Design review of a minibinder against a CopY family transcriptional regulator

The target is a CopY family transcriptional regulator from the TACK group of archaea, possibly a single domain of that protein. Its sequence is: MSGNNYAPSGYRPDSKDLEAILGPLEADVLNAVYEIGKPIRVREVYEKLKGERKIAYTTVMSTMNTLFEKSILDRKVTEGKGGLLYVYWPKMTRSEIERSAVKHILDSLVKNFGEAVTSYLVEMKTPENEKKNQS

The site combines a helical surface with two strands joined by a glycine-rich loop. The binder has 89 residues and starts as: DEEESSLSLSDYKVMLRYAKKHGGRYFIMNVKKKGGSSPIRTFMATKDKDDADDFLAMARSMKLRDDEVEAKQVTKEEAIEALEKIINQ

The two are predicted to dock like this:
Amino acid sequence: MSGNNYAPSGYRPDSKDLEAILGPLEADVLNAVYEIGKPIRVREVYEKLKGERKIAYTTVMSTMNTLFEKSILDRKVTEGKGGLLYVYWPKMTRSEIERSAVKHILDSLVKNFGEAVTSYLVEMKTPENEKKNQS
Amino acid sequence: DEEESSLSLSDYKVMLRYAKKHGGRYFIMNVKKKGGSSPIRTFMATKDKDDADDFLAMARSMKLRDDEVEAKQVTKEEAIEALEKIINQ
Repeated sequence: MSGNNYAPSGYRPDSKDLEAILGPLEADVLNAVYEIGKPIRVREVYEKLKGERKIAYTTVMSTMNTLFEKSILDRKVTEGKGGLLYVYWPKMTRSEIERSAVKHILDSLVKNFGEAVTSYLVEMKTPENEKKNQS
Repeated sequence: DEEESSLSLSDYKVMLRYAKKHGGRYFIMNVKKKGGSSPIRTFMATKDKDDADDFLAMARSMKLRDDEVEAKQVTKEEAIEALEKIINQ
């Protein structure tokens, strides 16, 4: 269905949702883009985030460029009355990012720690009824 | 990697069309990734002084983090020439 992939550079076990696979600034910016739900300019994302937290415009701009470089956002230029307008939109849905990142991380874990991963997955699928019957 | 980070040909054509019709301030920013053979090039054009100031401030901020960032104001004619080279490659 989607041919797009995201390979996270790391994983933050103590973080939730997208923050665990992107980082706090990238997750905040991306969540704002999803909430807006239409092609959006950097300034509009900045104005939304500025009302919620202290953040510099250049931080939002560089973060959106980073998300574009990671193929999480797509962008194009259009003609505006006062200049060129760069607009961004999600190239990947939230679910696609999550699934791609999970696959990448699990593939790495299987490659490096395959026996441990397999043992844990078998253990995780052990029915709780077996534990109760033992008692 | 090469598929992920560049403006499309259609984007450059939009920029060229704008540059041929409008005045204002024009800027080129080049970002060269380590080990990359080609810089990532961003064109900016605006009639709004605040947008121009913000773009240059953003470029200075990136340069402090990354020595491979260069941004400069160019003439309209320089922007057109650069865009035509890209489109006609």

All structures and binding outcomes here are computed predictions, not measurements.

In the starting model, the binder's first helix lies against target V77, E79 and L84, its second strand pairs with the backbone around target L84, and its second helix meets target Y57 and M61. Each variant is made from the best design so far, called the parent, and its changes are kept only if it replaces that parent.

With V14S, the modelled interface deteriorates sharply. The valine, in the binder's first helix, rests against target V77 and T78, while the serine variant has no reliable placement. A smaller, polar side chain probably cannot supply the nonpolar packing needed here.

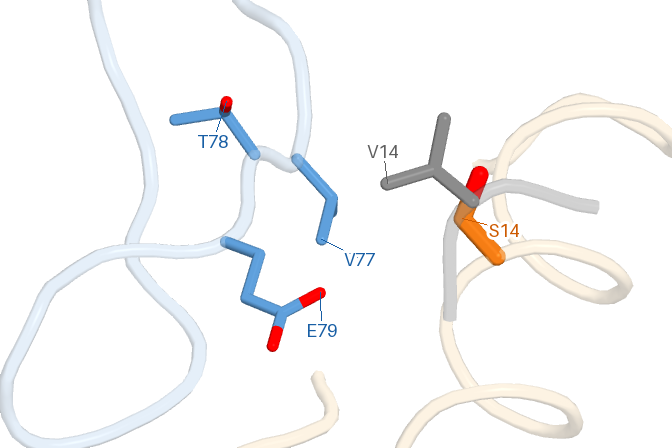
V14S beside target V77, T78 and E79, with the old side chain in gray, the new one in orange and target residues in blue. Here and below, any dashes link polar atoms that lie close in one sampled model; some don't hold up in repeat predictions, and the text doesn't count them.

D11S, I40Y and M44Q together improve the modelled interface, and this variant becomes the parent. Binder S11 keeps the hydrogen bond to the backbone of target V77 but leaves target K76. Binder Y40 packs against and hydrogen bonds to target E69, which isoleucine only grazed, and binder K33 gains a salt bridge to the same glutamate. Binder Q44 stays peripheral. The new contacts may explain the gain, but no single change is isolated.

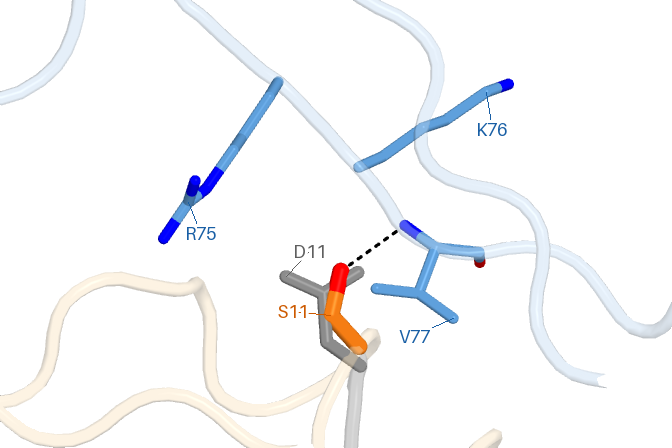
D11S near target R75, K76 and V77.

V31S improves the modelled interface and is carried forward. In the binder's first strand, a valine with no lasting target contact becomes a serine that hydrogen bonds to target E69. Binder Y40 switches its bond to that residue's backbone and meets target F68, while binder T42 bonds to target R75. This network apparently outweighs the salt bridges lost by binder K21 and K33.

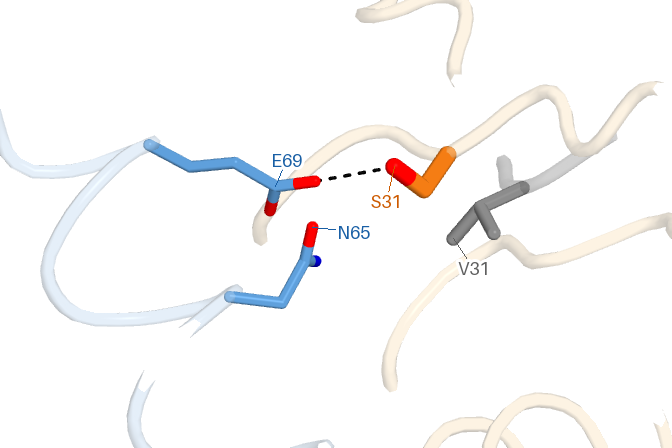
V31S with target N65 and E69.

Combining F43I, D48I and D54F makes the modelled interface deteriorate severely, leaving no dependable pose. In the parent, binder F43 bonds through its backbone to target Y86, binder D48 skims target G82, and binder D54 lies against target Y57 and T58. Replacing two charged residues with bulky nonpolar ones may be unfavorable, but the effects cannot be separated.

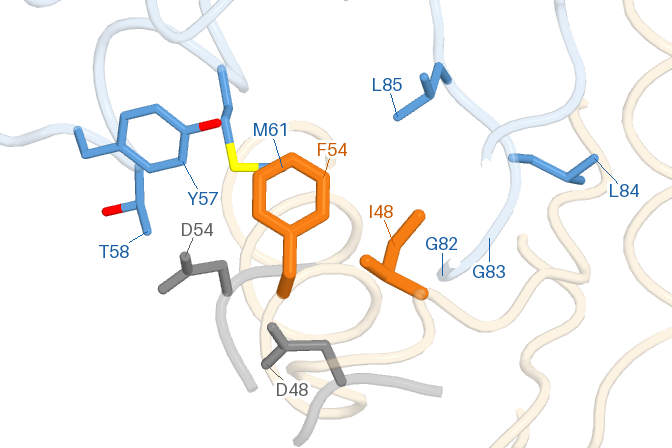
D54F and D48I overlaid on the parent's pose, with target Y57, T58, M61 and G82 to L85.

The modelled interface deteriorates with S11D, S38I and Y40I. Binder D11 retains the contacts with target V77, and binder position 38 stays clear of the target. Binder I40 loses the tyrosine's hold on target F68 and E69, and the hydrogen bond from binder S31 also goes. These losses are the likeliest cause, despite new salt bridges elsewhere.

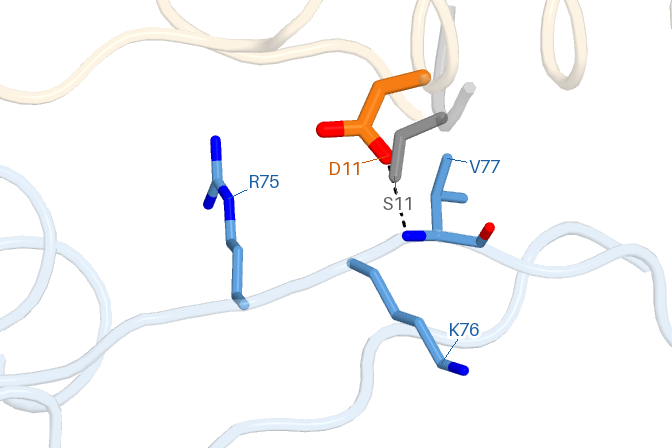
S11D near target R75, K76 and V77.

Q44M, D48S and M62Y bring a large deterioration in the modelled interface. The first two positions remain marginal contacts. Binder M62 packs against target S62, whereas its tyrosine replacement bonds to target E69, and binder Y40 loses its contacts with that glutamate. The two tyrosines may be competing for it.

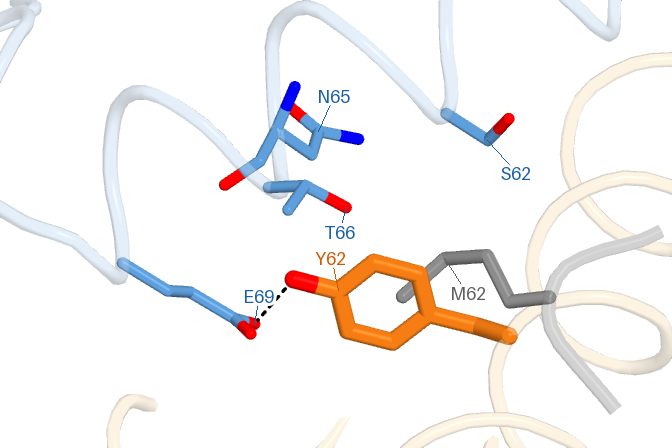
M62Y among target S62, N65, T66 and E69.

Under K33R, the modelled interface deteriorates greatly. The lysine, in a binder loop, lies against target E69 and bonds to its backbone. Arginine instead sits against target K70, bringing two positive charges together. Binder Y18 and Y40 also lose their bonds to the target backbone, so the cost may extend beyond local repulsion.

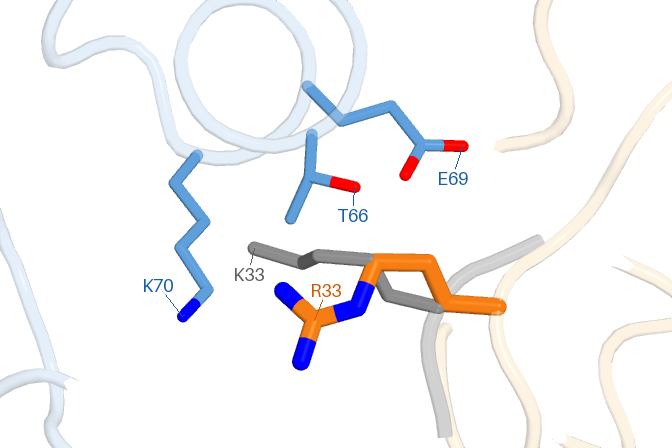
K33R beside target T66, E69 and K70.

Q44R causes the modelled interface to deteriorate. Both side chains only brush target L84 and Y86, so local contacts do not explain the result. The effect may be indirect, since binder V14 loses target T78 and binder Y18 loses its bond to target G83.

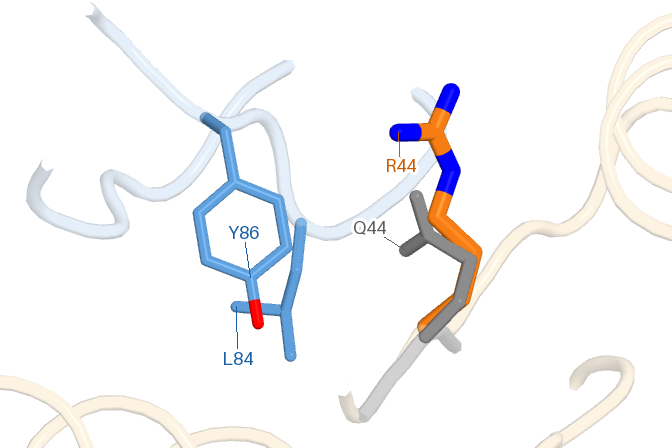
Q44R with target L84 and Y86.

When S11D, Y18M and Q44L are made together, the modelled interface deteriorates heavily and the binder's position becomes uncertain. The parent's Y18 covers target E79, G83 and L84 and hydrogen bonds to the glycine's backbone. Methionine lacks both the ring and the hydroxyl, which could matter, although the other changes may share the blame.

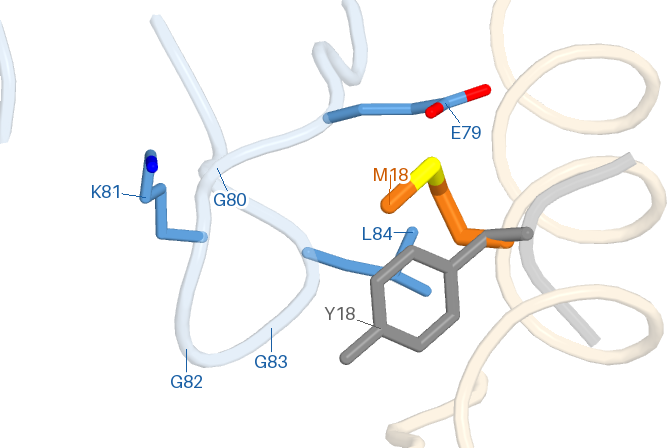
Y18M superimposed on the parent's pose, with target E79 through L84.

L7Y, T46Y and D54V make the modelled interface deteriorate steeply, with no trustworthy complex predicted. In the parent, binder L7 touches target R75, binder T46 bonds to the backbone of target G82, and binder D54 meets target Y57 and T58. With three separate regions altered, the cause remains open.

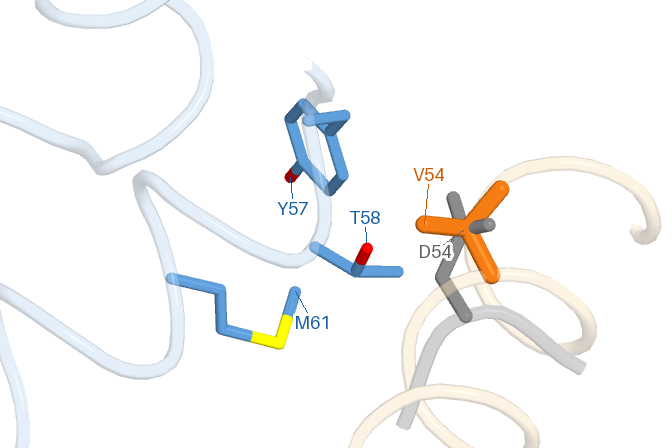
D54V near target Y57, T58 and M61.

With M15Y, A45I and K47T, the modelled interface deteriorates drastically, and no convincing pose remains. The parent's M15 nestles among target V77, L84 and Y86, while binder A45 and K47 make backbone hydrogen bonds with target L84 and G82. Extra bulk at the first two positions may prevent that close pairing.

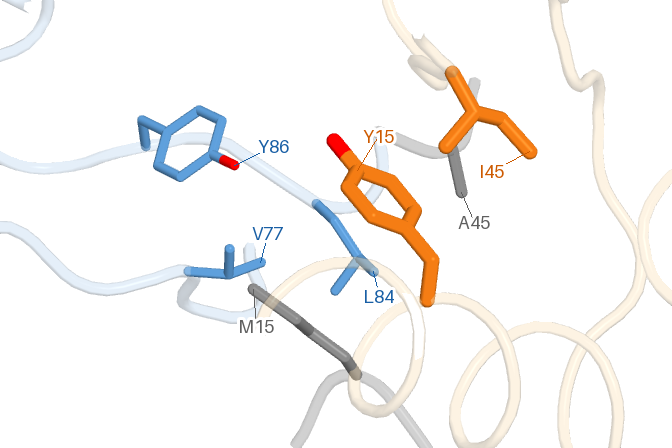
M15Y and A45I beside target V77, L84 and Y86.

For Y40E, T42W and M58L, the modelled interface deteriorates. Binder E40 forms a salt bridge with target R75, but gives up the tyrosine's packing and puts negative charge beside target E69, which loses its bond to binder S31. Binder W42 trades a hydrogen bond for broader packing, and binder L58 keeps methionine's partners. Disruption around target E69 is a plausible cause.

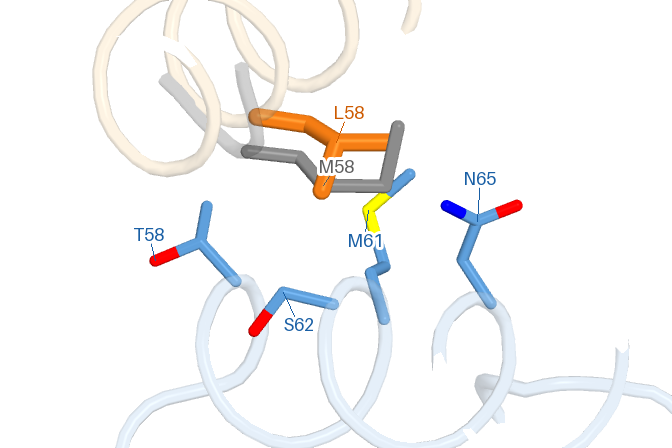
M58L among target T58, M61, S62 and N65.

L7H leaves the modelled interface essentially unchanged, so the parent stays. This first-helix side chain moves from target R75 to Y86. Binder M15 loses contact with that tyrosine, while binder K21 gains a salt bridge to target E79, and the exchanges seem to balance.

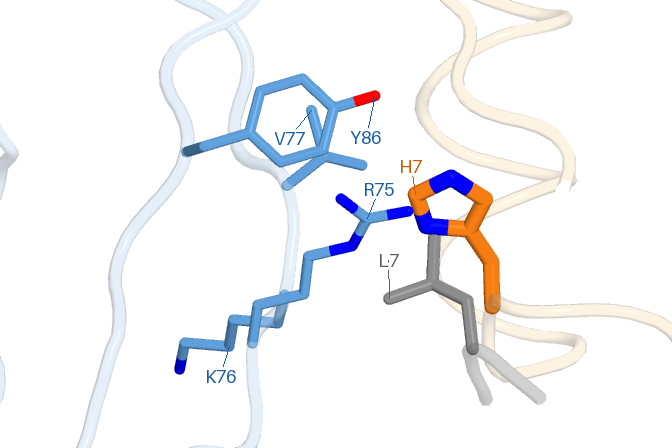
L7H with target R75, K76, V77 and Y86.

With K33R, S61T and Q73E, the modelled interface improves, giving a new parent. Binder R33 again leaves target E69 for K70. In the second helix, binder T61, one methyl group larger than serine, turns a glancing contact with target S62 into packing, while binder M62 loses that partner. Binder position 73 makes no persistent contact before or after. Since K33R alone is strongly unfavorable, one or both companion changes presumably offset it or alter its setting.

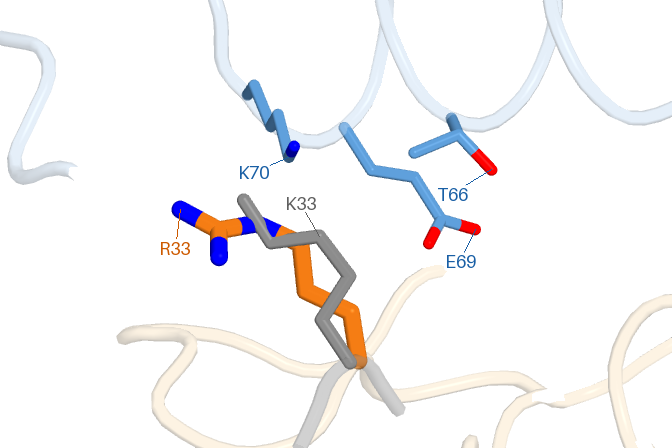
K33R near target T66, E69 and K70.

M15I, A52K and M62K lead to a major deterioration of the modelled interface, with no reliable placement. Branched isoleucine may fit poorly where methionine reaches among target V77, L84 and Y86. The variant also adds two positive charges to the binder's second helix, one replacing the methionine against target N65, so the cause is unresolved.

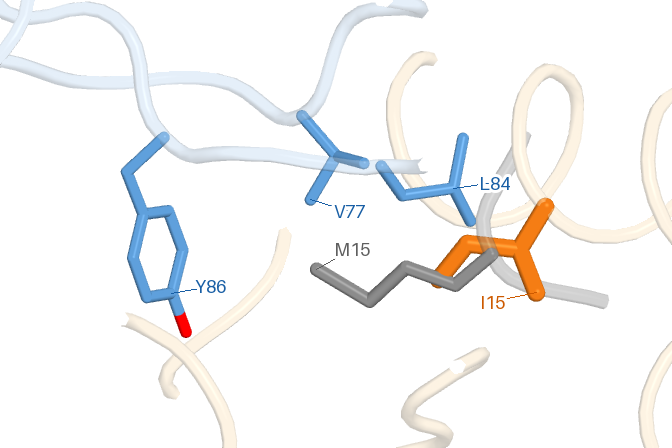
M15I beside target V77, L84 and Y86.

E4Q, Q44L and M58L make the modelled interface deteriorate sharply. Neutral binder Q4 cannot keep the salt bridge to target K91, and binder L44 loses glutamine's faint contacts. Binder L58 still meets target M61 and S62, but binder A57, T61 and M62 all lose their packing, suggesting that the second helix sits less snugly.

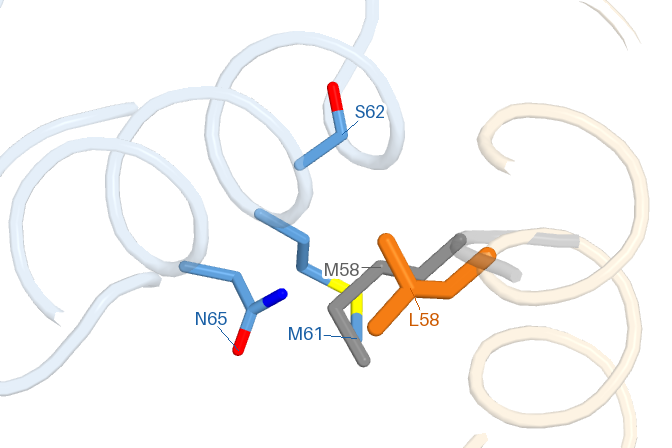
M58L with target M61, S62 and N65.

After M58Y, the modelled interface deteriorates. Tyrosine keeps the packing against target M61 and S62 and adds a hydrogen bond to target N65. Binder R33 moves from target K70 to a salt bridge with target E69, but binder S31 loses its bond there and binder Y40 leaves target F68. The larger ring may disturb more than it contributes.

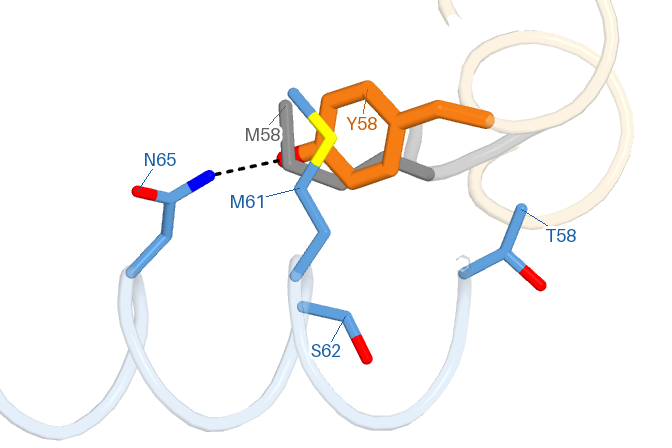
M58Y among target T58, M61, S62 and N65.

The variant carrying R17H, T46S and F55V shows a severe deterioration of the modelled interface and cannot be placed with confidence. Histidine, shorter and mostly neutral, is unlikely to reproduce arginine's salt bridge with target E79. The other changes alter residues contacting target G82 and M61, so any of the three could contribute.

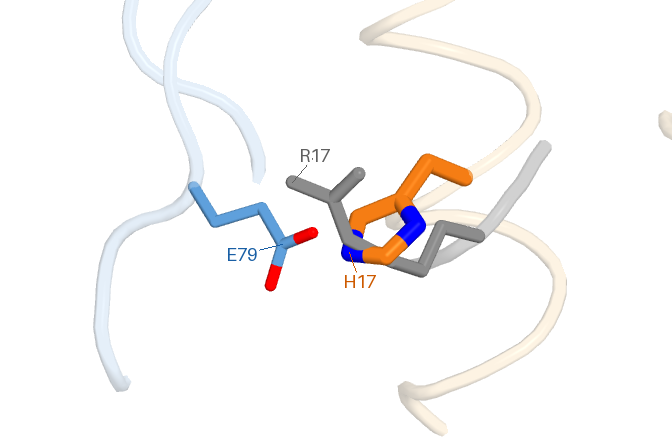
R17H overlaid on the parent's pose, with target E79.

With S11M, Y18L and T42D, the modelled interface deteriorates greatly and the binder shifts. Binder M11 and L18 still pack against the target but lose the hydrogen bonds to its backbone at V77 and G83. Binder D42 gains a salt bridge with target R75 and a bond to target Y86, while binder R17 and S31 lose their polar contacts. The lost bonds may have helped hold the binder in register.

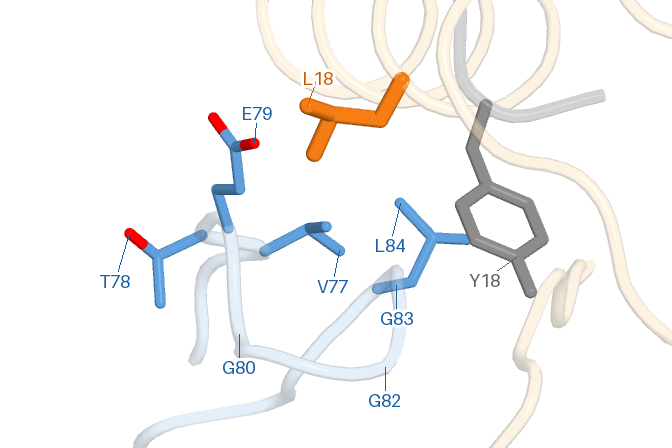
Y18L beside target V77 to G80 and G82 to L84.

The best design overall is the variant that introduces K33R, S61T and Q73E, inheriting D11S, V31S, I40Y and M44Q. Its modelled interface is confidently predicted and greatly improved over the start. Its sequence is: DEEESSLSLSSYKVMLRYAKKHGGRYFIMNSKRKGGSSPYRTFQATKDKDDADDFLAMARTMKLRDDEVEAKEVTKEEAIEALEKIINQ

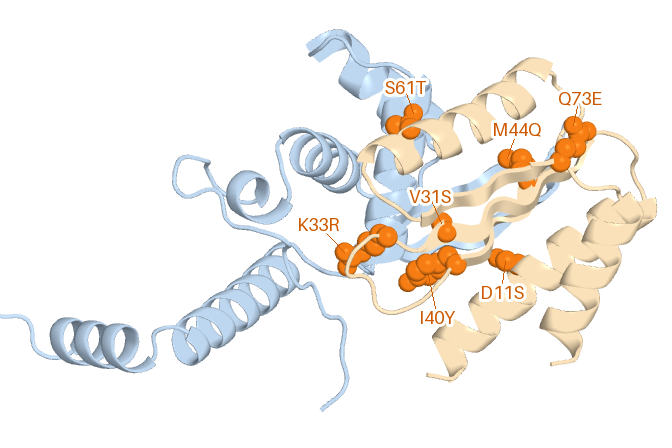
The whole final complex, with the target in pale blue, the binder in pale orange and side chains that differ from the start as orange spheres.

Along the target's strands and loop, the predictions favor close backbone pairing flanked by nonpolar packing. Binder F43 and A45 to K47 supply hydrogen bonds to target Y86, L84 and G82, while binder V14 and M15 cover target V77. The case for a nonpolar side chain is clearest at V14, which is tested alone. Around this core, the favored binder has a small polar S11, a hydroxyl-bearing ring at Y18, a positive R17 facing target E79, T42 bonding to target R75, and a negative E4 facing target K91, though these preferences rest on combined changes.

On the target's helical surface, the predictions favor a small hydrogen bond donor at binder position 31 and tyrosine at 40, both engaging target E69. Flexible binder M58 suits target M61 and S62, with binder D54 and T61 packing alongside. Binder R33 is supported only in company with T61 and E73.

The models argue against serine at binder position 14, arginine at 44 and tyrosine at 58. Less directly, they disfavor negative charge near target E69, added bulk at the strand pairing, and new contacts that come at the expense of hydrogen bonds to the target's backbone.